Scientist: The target is holo-ACP synthase from Paenibacillus.

Target sequence: MIGVGTDIVNFSHLRAITLVQEDPFIQKTYTPNEIAQAISRPEPFYYYVTRFAGKEAVFKSLAISGEGVSLKEIEILNDAEGRPNVILHGEIAKRVLQSSCAQVKISLSYDTDYAVAFAIAADGRSI

Starting binder sequence: MKIIMKPKDKKNNDPLAIEEITITVDEKAGKLTVSVKLKGGKTLTPSISLKQFENPKKLVELLKKNGERLSSSSNFEVTLVPPQ

Here is the predicted structure of the unmutated complex.
């Protein structure tokens, strides 16, 4: 199986939300590890908005049911070289194992007012 | 090669809604380009490097072979346009 997902997020969507770690949206949407990476950056807003687009793109690439799942279950962390890596948790992880998809690769970018994400999901042999 | 994604929901007429996403793979340039056309007429063209993927030649090969699976994406109609 191979799936492709993309998403675009207008910055205005997230600028209306308080982007501090105590915010209910932040706590619901991002893992503690993502929050820790975000607050270590000069401008956490760009980390949050690119990950929001990324989580949506990843979900679309998996072609699974969204019933009872959360974007927090899709964790996107930078490795030591600054590359984003996708880690699936919870119900999403269970559904993905049933579909034999084992790898998700992602690319994140932003422009003046938009974040763009592109995700590819494939079985463990591929990418 | 191009992958064209159009939303299945045609009824959203917001000028900022997505009309079409085109994903272009340029193996020669080592680039994966995403073009997003909005219903209001604007086009966004962020460029995404294939170098972010561990094996970009394998990725392109899989996209070519698995076009049918791409077309079953639940939110988009997906079309694979082969290179000329």
């Amino acid at each position: 199986m191979i799936g492709v997902g993309t998403d675009i997020v207008n910055f205005s969507h997230l600028r209306a939300i308080t982007l501090v770690q105590e915010d209910p949206f932040i706590q619901k949407t991002y893992t503690p590890n993502e929050i820790a990476q975000a607050i270590s950056r000069p401008e956490p807003f760009y980390y949050y908005v690119t990950r929001f687009a990324g989580k949506e793109a990843v979900f679309k690439s998996l072609a699974i049911s969204g019933e009872g799942v959360s974007l927090k279950e899709i964790e996107i962390l930078n490795d030591a070289e600054g590359r984003p890596n996708v880690i699936l948790h919870g119900e999403i992880a269970k559904r993905v194992l049933q579909s034999s998809c084992a790898q998700v690769k992602i690319s994140l970018s932003y422009d003046t007012d938009y974040a763009v994400a592109f995700a590819i999901a494939a079985d463990g042999r591929s990418i | 090669m191009k992958i064209i994604m159009k939303p299945k929901d045609k009824k959203n007429n917001d000028p900022l809604a997505i009309e079409e996403i085109t994903i272009t793979v340029d193996e020669k340039a080592g680039k994966l380009t995403v073009s997003v056309k909005l219903k209001g007429g604007k086009t966004l063209t962020p460029s995404i490097s294939l170098k972010q993927f561990e094996n970009p030649k394998k990725l392109v090969e899989l996209l070519k072979k698995n076009g049918e699976r791409l077309s079953s994406s639940s939110n988009f109609e997906v079309t694979l346009v082969p290179p000329q």

All structures and binding effects here are computed predictions, untested by experiment.

What happens in the first round, with P46F/L63D in the binder's fourth strand and its helix?

Colleague: Predicted affinity falls. Neither the starting binder nor this variant can be placed reliably on the target, so contacts offer no explanation, and neither mutation can be blamed alone. The starting sequence remains the working design.

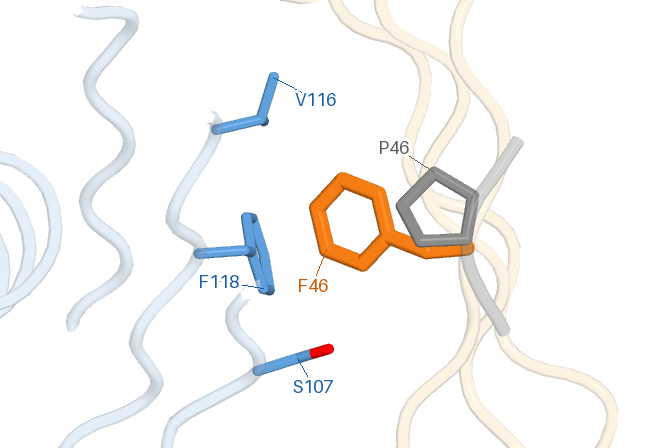
P46F near target Ser107, Val116 and Phe118, with the old binder overlaid on the new pose, the old side chain gray, the new one orange and target residues blue. Only one of the repeated predictions is pictured each time, with dashes for its possible hydrogen bonds; the text counts only contacts that most of the models share.

Scientist: What about L59Y, in the helix?

Colleague: It is inferior to the working design by the score. With leucine or the bulkier tyrosine, the binding position is too uncertain to say why. Leu59 stays.

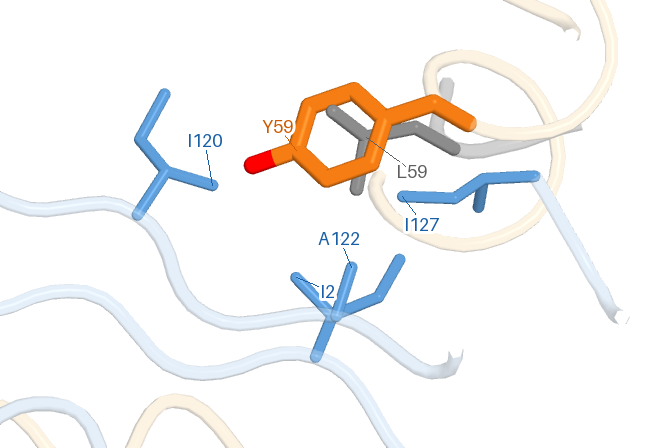
L59Y near target Ile2, Ile120 and Ile127, with the old binder overlaid on the new pose.

Scientist: And V34N/P46N, in the third and fourth strands?

Colleague: Predicted binding is greatly improved, and this becomes the working design. A credible pose now emerges against the target's strands. Binder Asn34 hydrogen-bonds to target Thr6 and rests against Phe118, while binder Asn46 hydrogen-bonds to the backbone of target Ser107 and Val116. Short amides plausibly suit these polar groups, and removing proline may also regularize the strand. This round cannot divide the credit between the mutations.

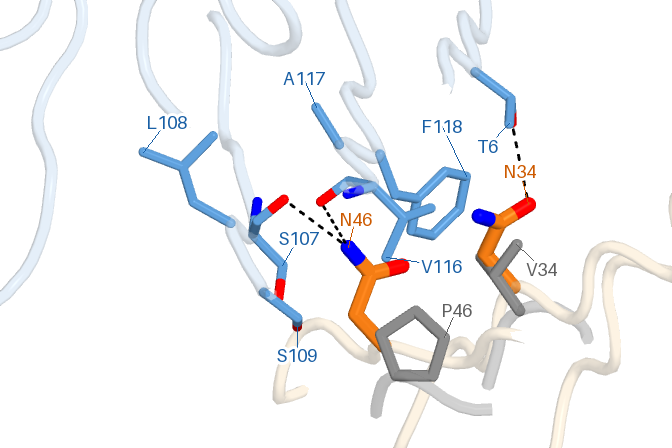
V34N/P46N near target Thr6, Ser107, Val116 and Phe118, with the old binder overlaid on the new pose.

Scientist: How does L63I fare in the helix?

Colleague: Predicted binding is essentially unchanged. Both side chains meet target Ile2, which suggests that either greasy shape serves. Binder Glu54 also gains packing against target Ile127, without evident benefit. Leu63 is kept.

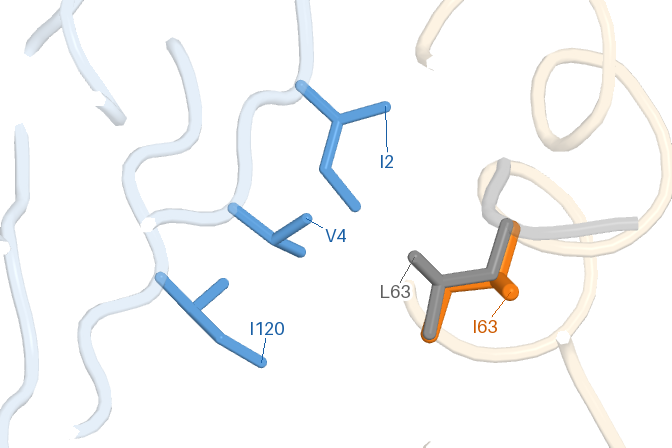
L63I beside target Ile2, Val4 and Ile120.

Scientist: What does N46E do in the fourth strand?

Colleague: Predicted affinity falls, so Asn46 stays. Glutamate hydrogen-bonds to target Ser107 and Ser109, replacing asparagine's bonds to the target backbone. Elsewhere, binder Leu16 reaches target Asn10, but binder Lys42 loses its salt bridge to target Asp111. A longer, charged side chain may fit poorly here even when it finds hydrogen-bond partners.

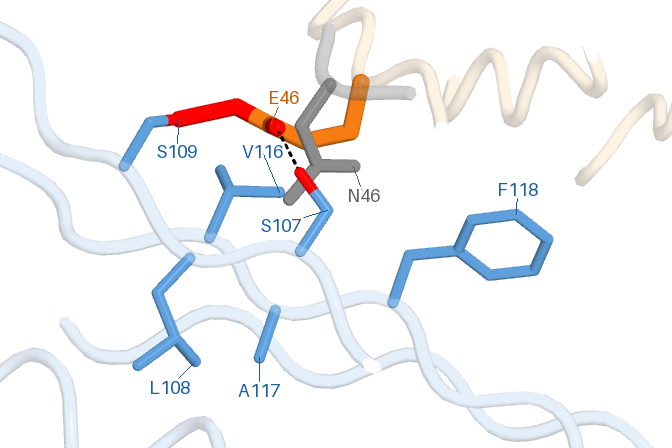
N46E among target Ser107, Ser109, Val116 and Phe118.

Scientist: What about N55F, in the loop before the helix?

Colleague: The score is about level. Phenylalanine lies against target Ile127, as asparagine does, while binder Leu62 loses contact with target Ile2. The added hydrophobic surface brings no net gain and is not adopted.

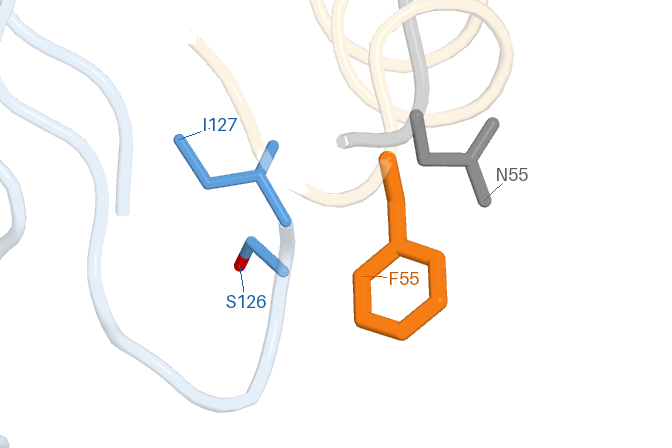
N55F beside target Ser126 and Ile127.

Scientist: And L59R, in the helix?

Colleague: Predicted binding is sharply reduced. In the working design, Leu59 nestles against target Ile120 and Ile127, whereas with arginine the binder has no dependable placement. Burying a charge against those isoleucines is probably costly. Tyrosine's earlier setback, though in a different background, also fits a preference for a moderately sized nonpolar residue. Leu59 remains.

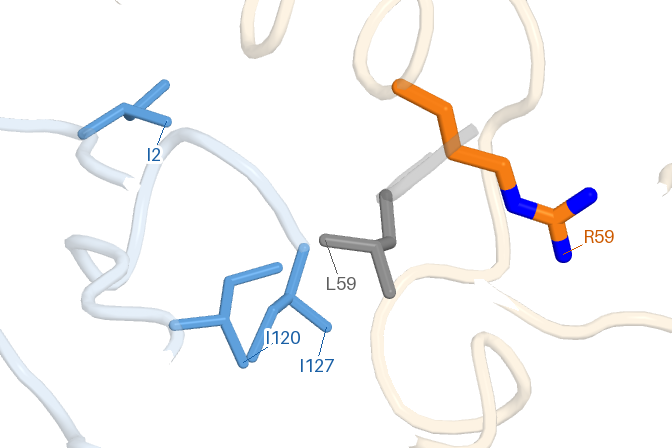
L59R near target Ile2, Ile120 and Ile127.

Scientist: What comes of L32E/L63Q, in the third strand and the helix?

Colleague: Predicted affinity falls steeply, and both mutations are dropped. Binder Leu32 normally contacts target Phe118, and binder Leu63 contacts target Ile2, but the variant's pose is uncertain. Polar replacements probably spoil this hydrophobic contact or the binder's own fold, although either mutation could account for most of the loss.

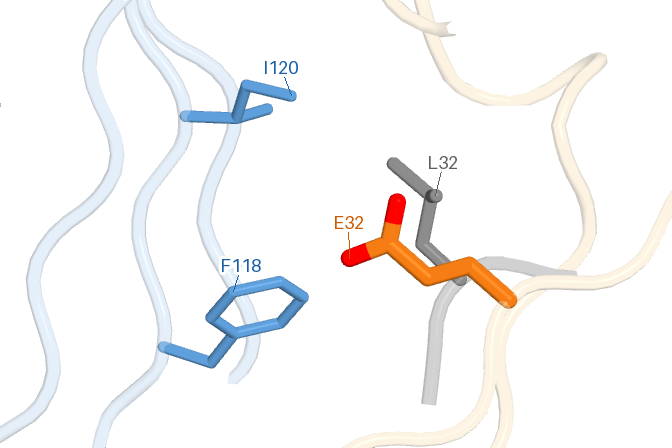
L32E near target Phe118 and Ile120, with the variant overlaid on the earlier design's pose.

Scientist: How about V36W, in the third strand?

Colleague: Predicted binding is reduced. Valine touches target Ile8, while tryptophan spreads over Thr6, Asp7, Ile8 and Val116 and hydrogen-bonds to Thr6. Binder Lys42 gains a salt bridge to target Asp113, but binder Leu44 loses target Ile8. The large ring may crowd its neighbors, so wider contact need not mean a better fit. Val36 stays.

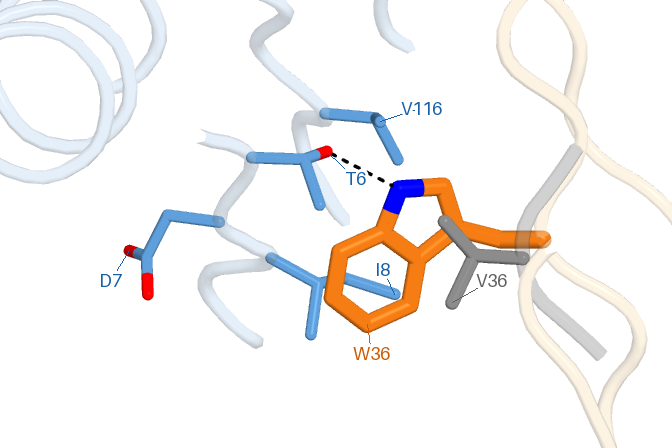
V36W among target Thr6, Asp7, Ile8 and Val116.

Scientist: Back in the fourth strand, what does N46S give?

Colleague: Predicted affinity holds roughly steady. Serine only grazes target Ser107, Ser109 and Phe118, and lacks asparagine's hydrogen bonds to the target backbone. Those bonds therefore seem dispensable. Given the glutamate result, being small and neutral may matter more here. The working design retains Asn46.

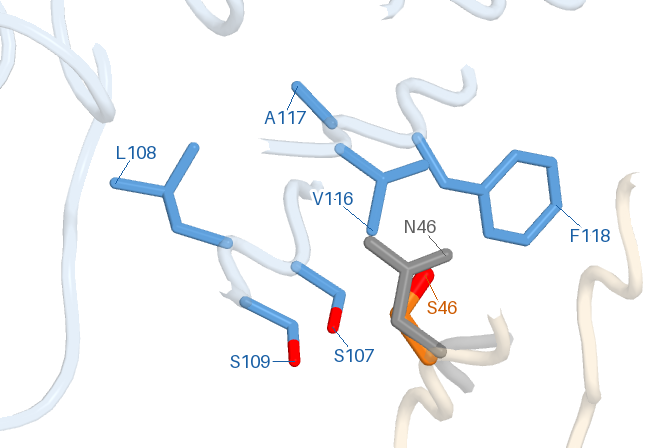
N46S near target Ser107, Ser109, Val116 and Phe118.

Scientist: And Q52I, in the loop after that strand?

Colleague: There is little change in predicted binding. Glutamine and isoleucine both lean on target Lys105, so the contact apparently does not require an amide. Binder Leu16 picks up target Asn10, to no clear advantage. Gln52 is kept.

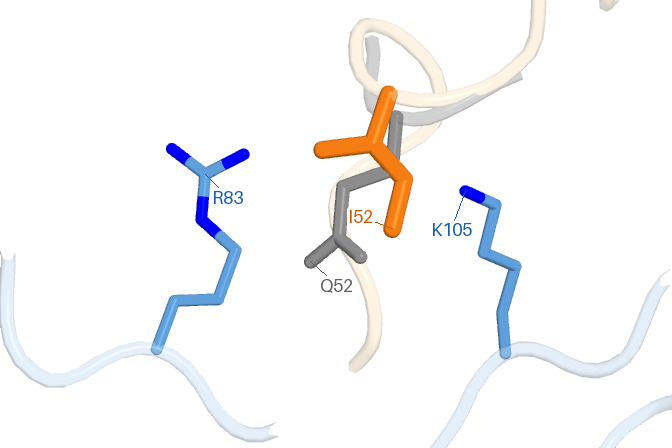
Q52I near target Arg83 and Lys105.

Scientist: What does E54F do in the same loop?

Colleague: It roughly ties with the working design by the score. Glu54 makes a backbone-to-backbone hydrogen bond with target Ile127, whereas phenylalanine packs against that residue. Binder Leu38 also loses target Tyr114. These changes may offset one another, and Glu54 stays.

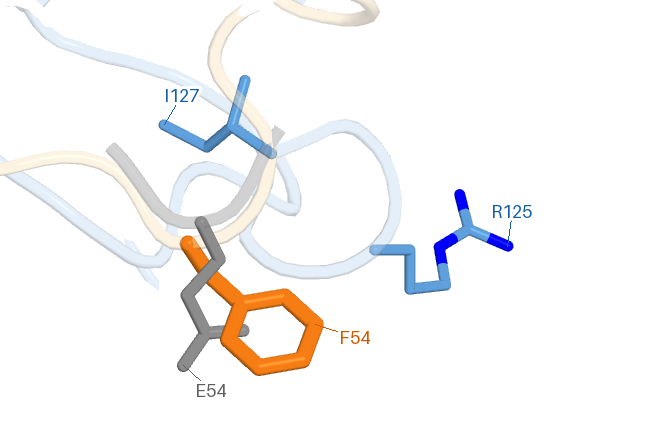
E54F beside target Arg125 and Ile127.

Scientist: What about L16G, in a loop nearer the binder's N-terminus?

Colleague: Predicted affinity rises, and L16G joins the working design. Leucine rests on target Tyr114, which glycine scarcely reaches. Binder Lys42, however, gains a hydrogen bond to target Thr112 and a salt bridge to Asp113, while binder Leu44 loses target Ile8. The benefit may be indirect, with less bulk or more flexibility letting the lysine settle against the target's acidic loop.

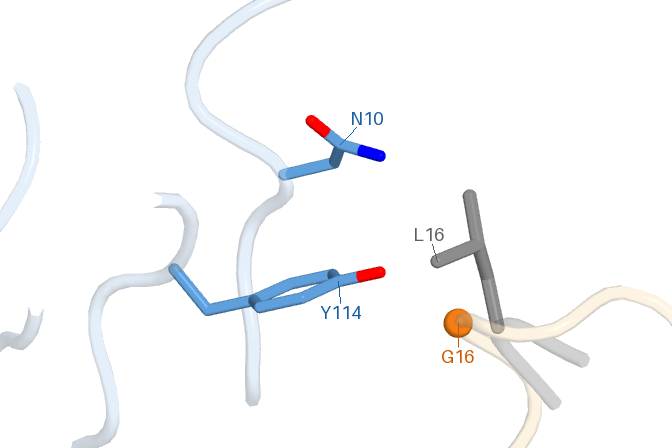
L16G near target Asn10 and Tyr114.

Scientist: How does M1L fare, in the binder's first strand?

Colleague: Predicted binding is effectively unchanged. Neither residue keeps a consistent contact with the target, and binder Ser72 parts from target Lys60 at no apparent cost. The mutation is not carried forward.

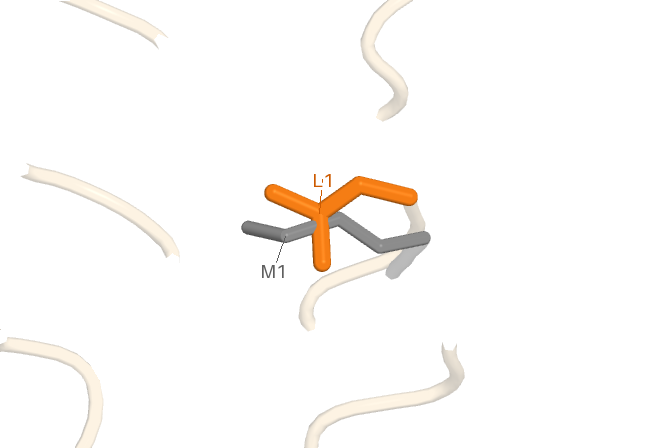
M1L, with no target residue close enough to be drawn.

Scientist: And R69K, in the helix?

Colleague: Predicted affinity stays about the same. The swap preserves the positive charge, and neither residue engages the target steadily in this comparison. Arg69 remains.

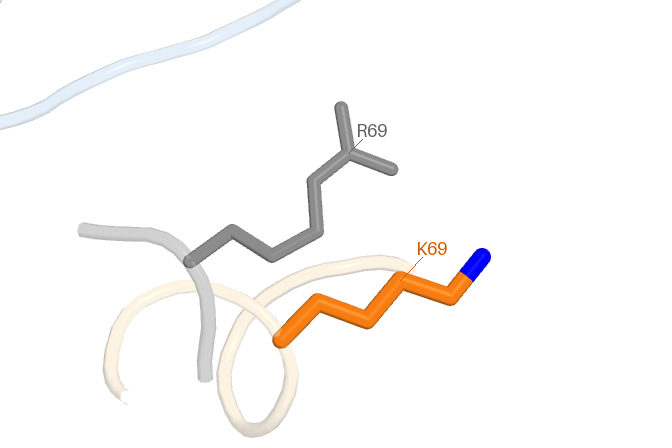
R69K, with no target residue near enough to show.

Scientist: What happens with N66L, also in the helix?

Colleague: Predicted binding is improved, and the mutation is adopted. Asparagine contacts target Ile2, while leucine covers both Ile2 and Val4, plausibly a better match for two nonpolar side chains. Other contacts shift too: binder Leu44 regains target Ile8, and binder Asn46 gains packing against target Val116 and Ala117. Binder Leu70 loses target Val4, and binder Ser72 loses target Lys60, so the effect may not be purely local.

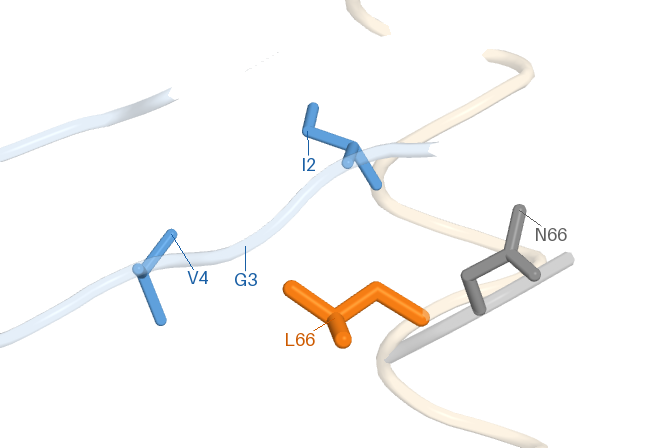
N66L beside target Ile2, Gly3 and Val4.

Scientist: Which design is best overall?

Colleague: The one carrying L16G/V34N/P46N/N66L. It is far superior to the start by the score, and its interface is predicted with confidence.

Final binder sequence: MKIIMKPKDKKNNDPGAIEEITITVDEKAGKLTNSVKLKGGKTLTNSISLKQFENPKKLVELLKKLGERLSSSSNFEVTLVPPQ

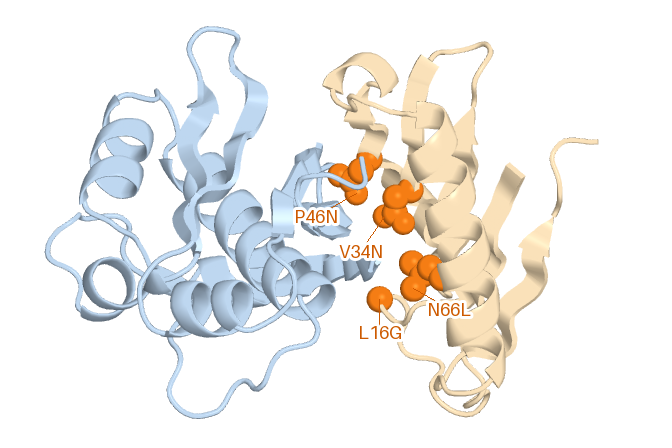
The whole final complex, with the target pale blue, the binder pale orange and side chains that differ from the start as orange spheres.

Scientist: What does this target want from a binder?

Colleague: The predictions favor nonpolar side chains of moderate size over the target's hydrophobic residues. Binder Leu32 covers target Phe118 and Ile120, binder Leu59 meets target Ile127, and binder Val36 and Leu44 meet target Ile8. Binder Leu63 and Leu66 gather at target Ile2, with Leu66 extending to Val4, and isoleucine is tolerated at 63.

They also favor compact, neutral polar residues on the binder's strands: Asn34 facing target Thr6, with asparagine or serine at 46 near target Ser107, although Asn34's own contribution is not isolated. Binder Lys42 supplies a positive charge for target Asp111 and Asp113, a role inferred from contacts alone, and glycine is preferred to leucine at binder position 16.

The predictions argue against arginine or tyrosine at binder position 59, glutamate at 46, tryptophan at 36, and making 32 and 63 polar together. The hydrophobic replacements at loop positions 52, 54 and 55 bring no predicted gain.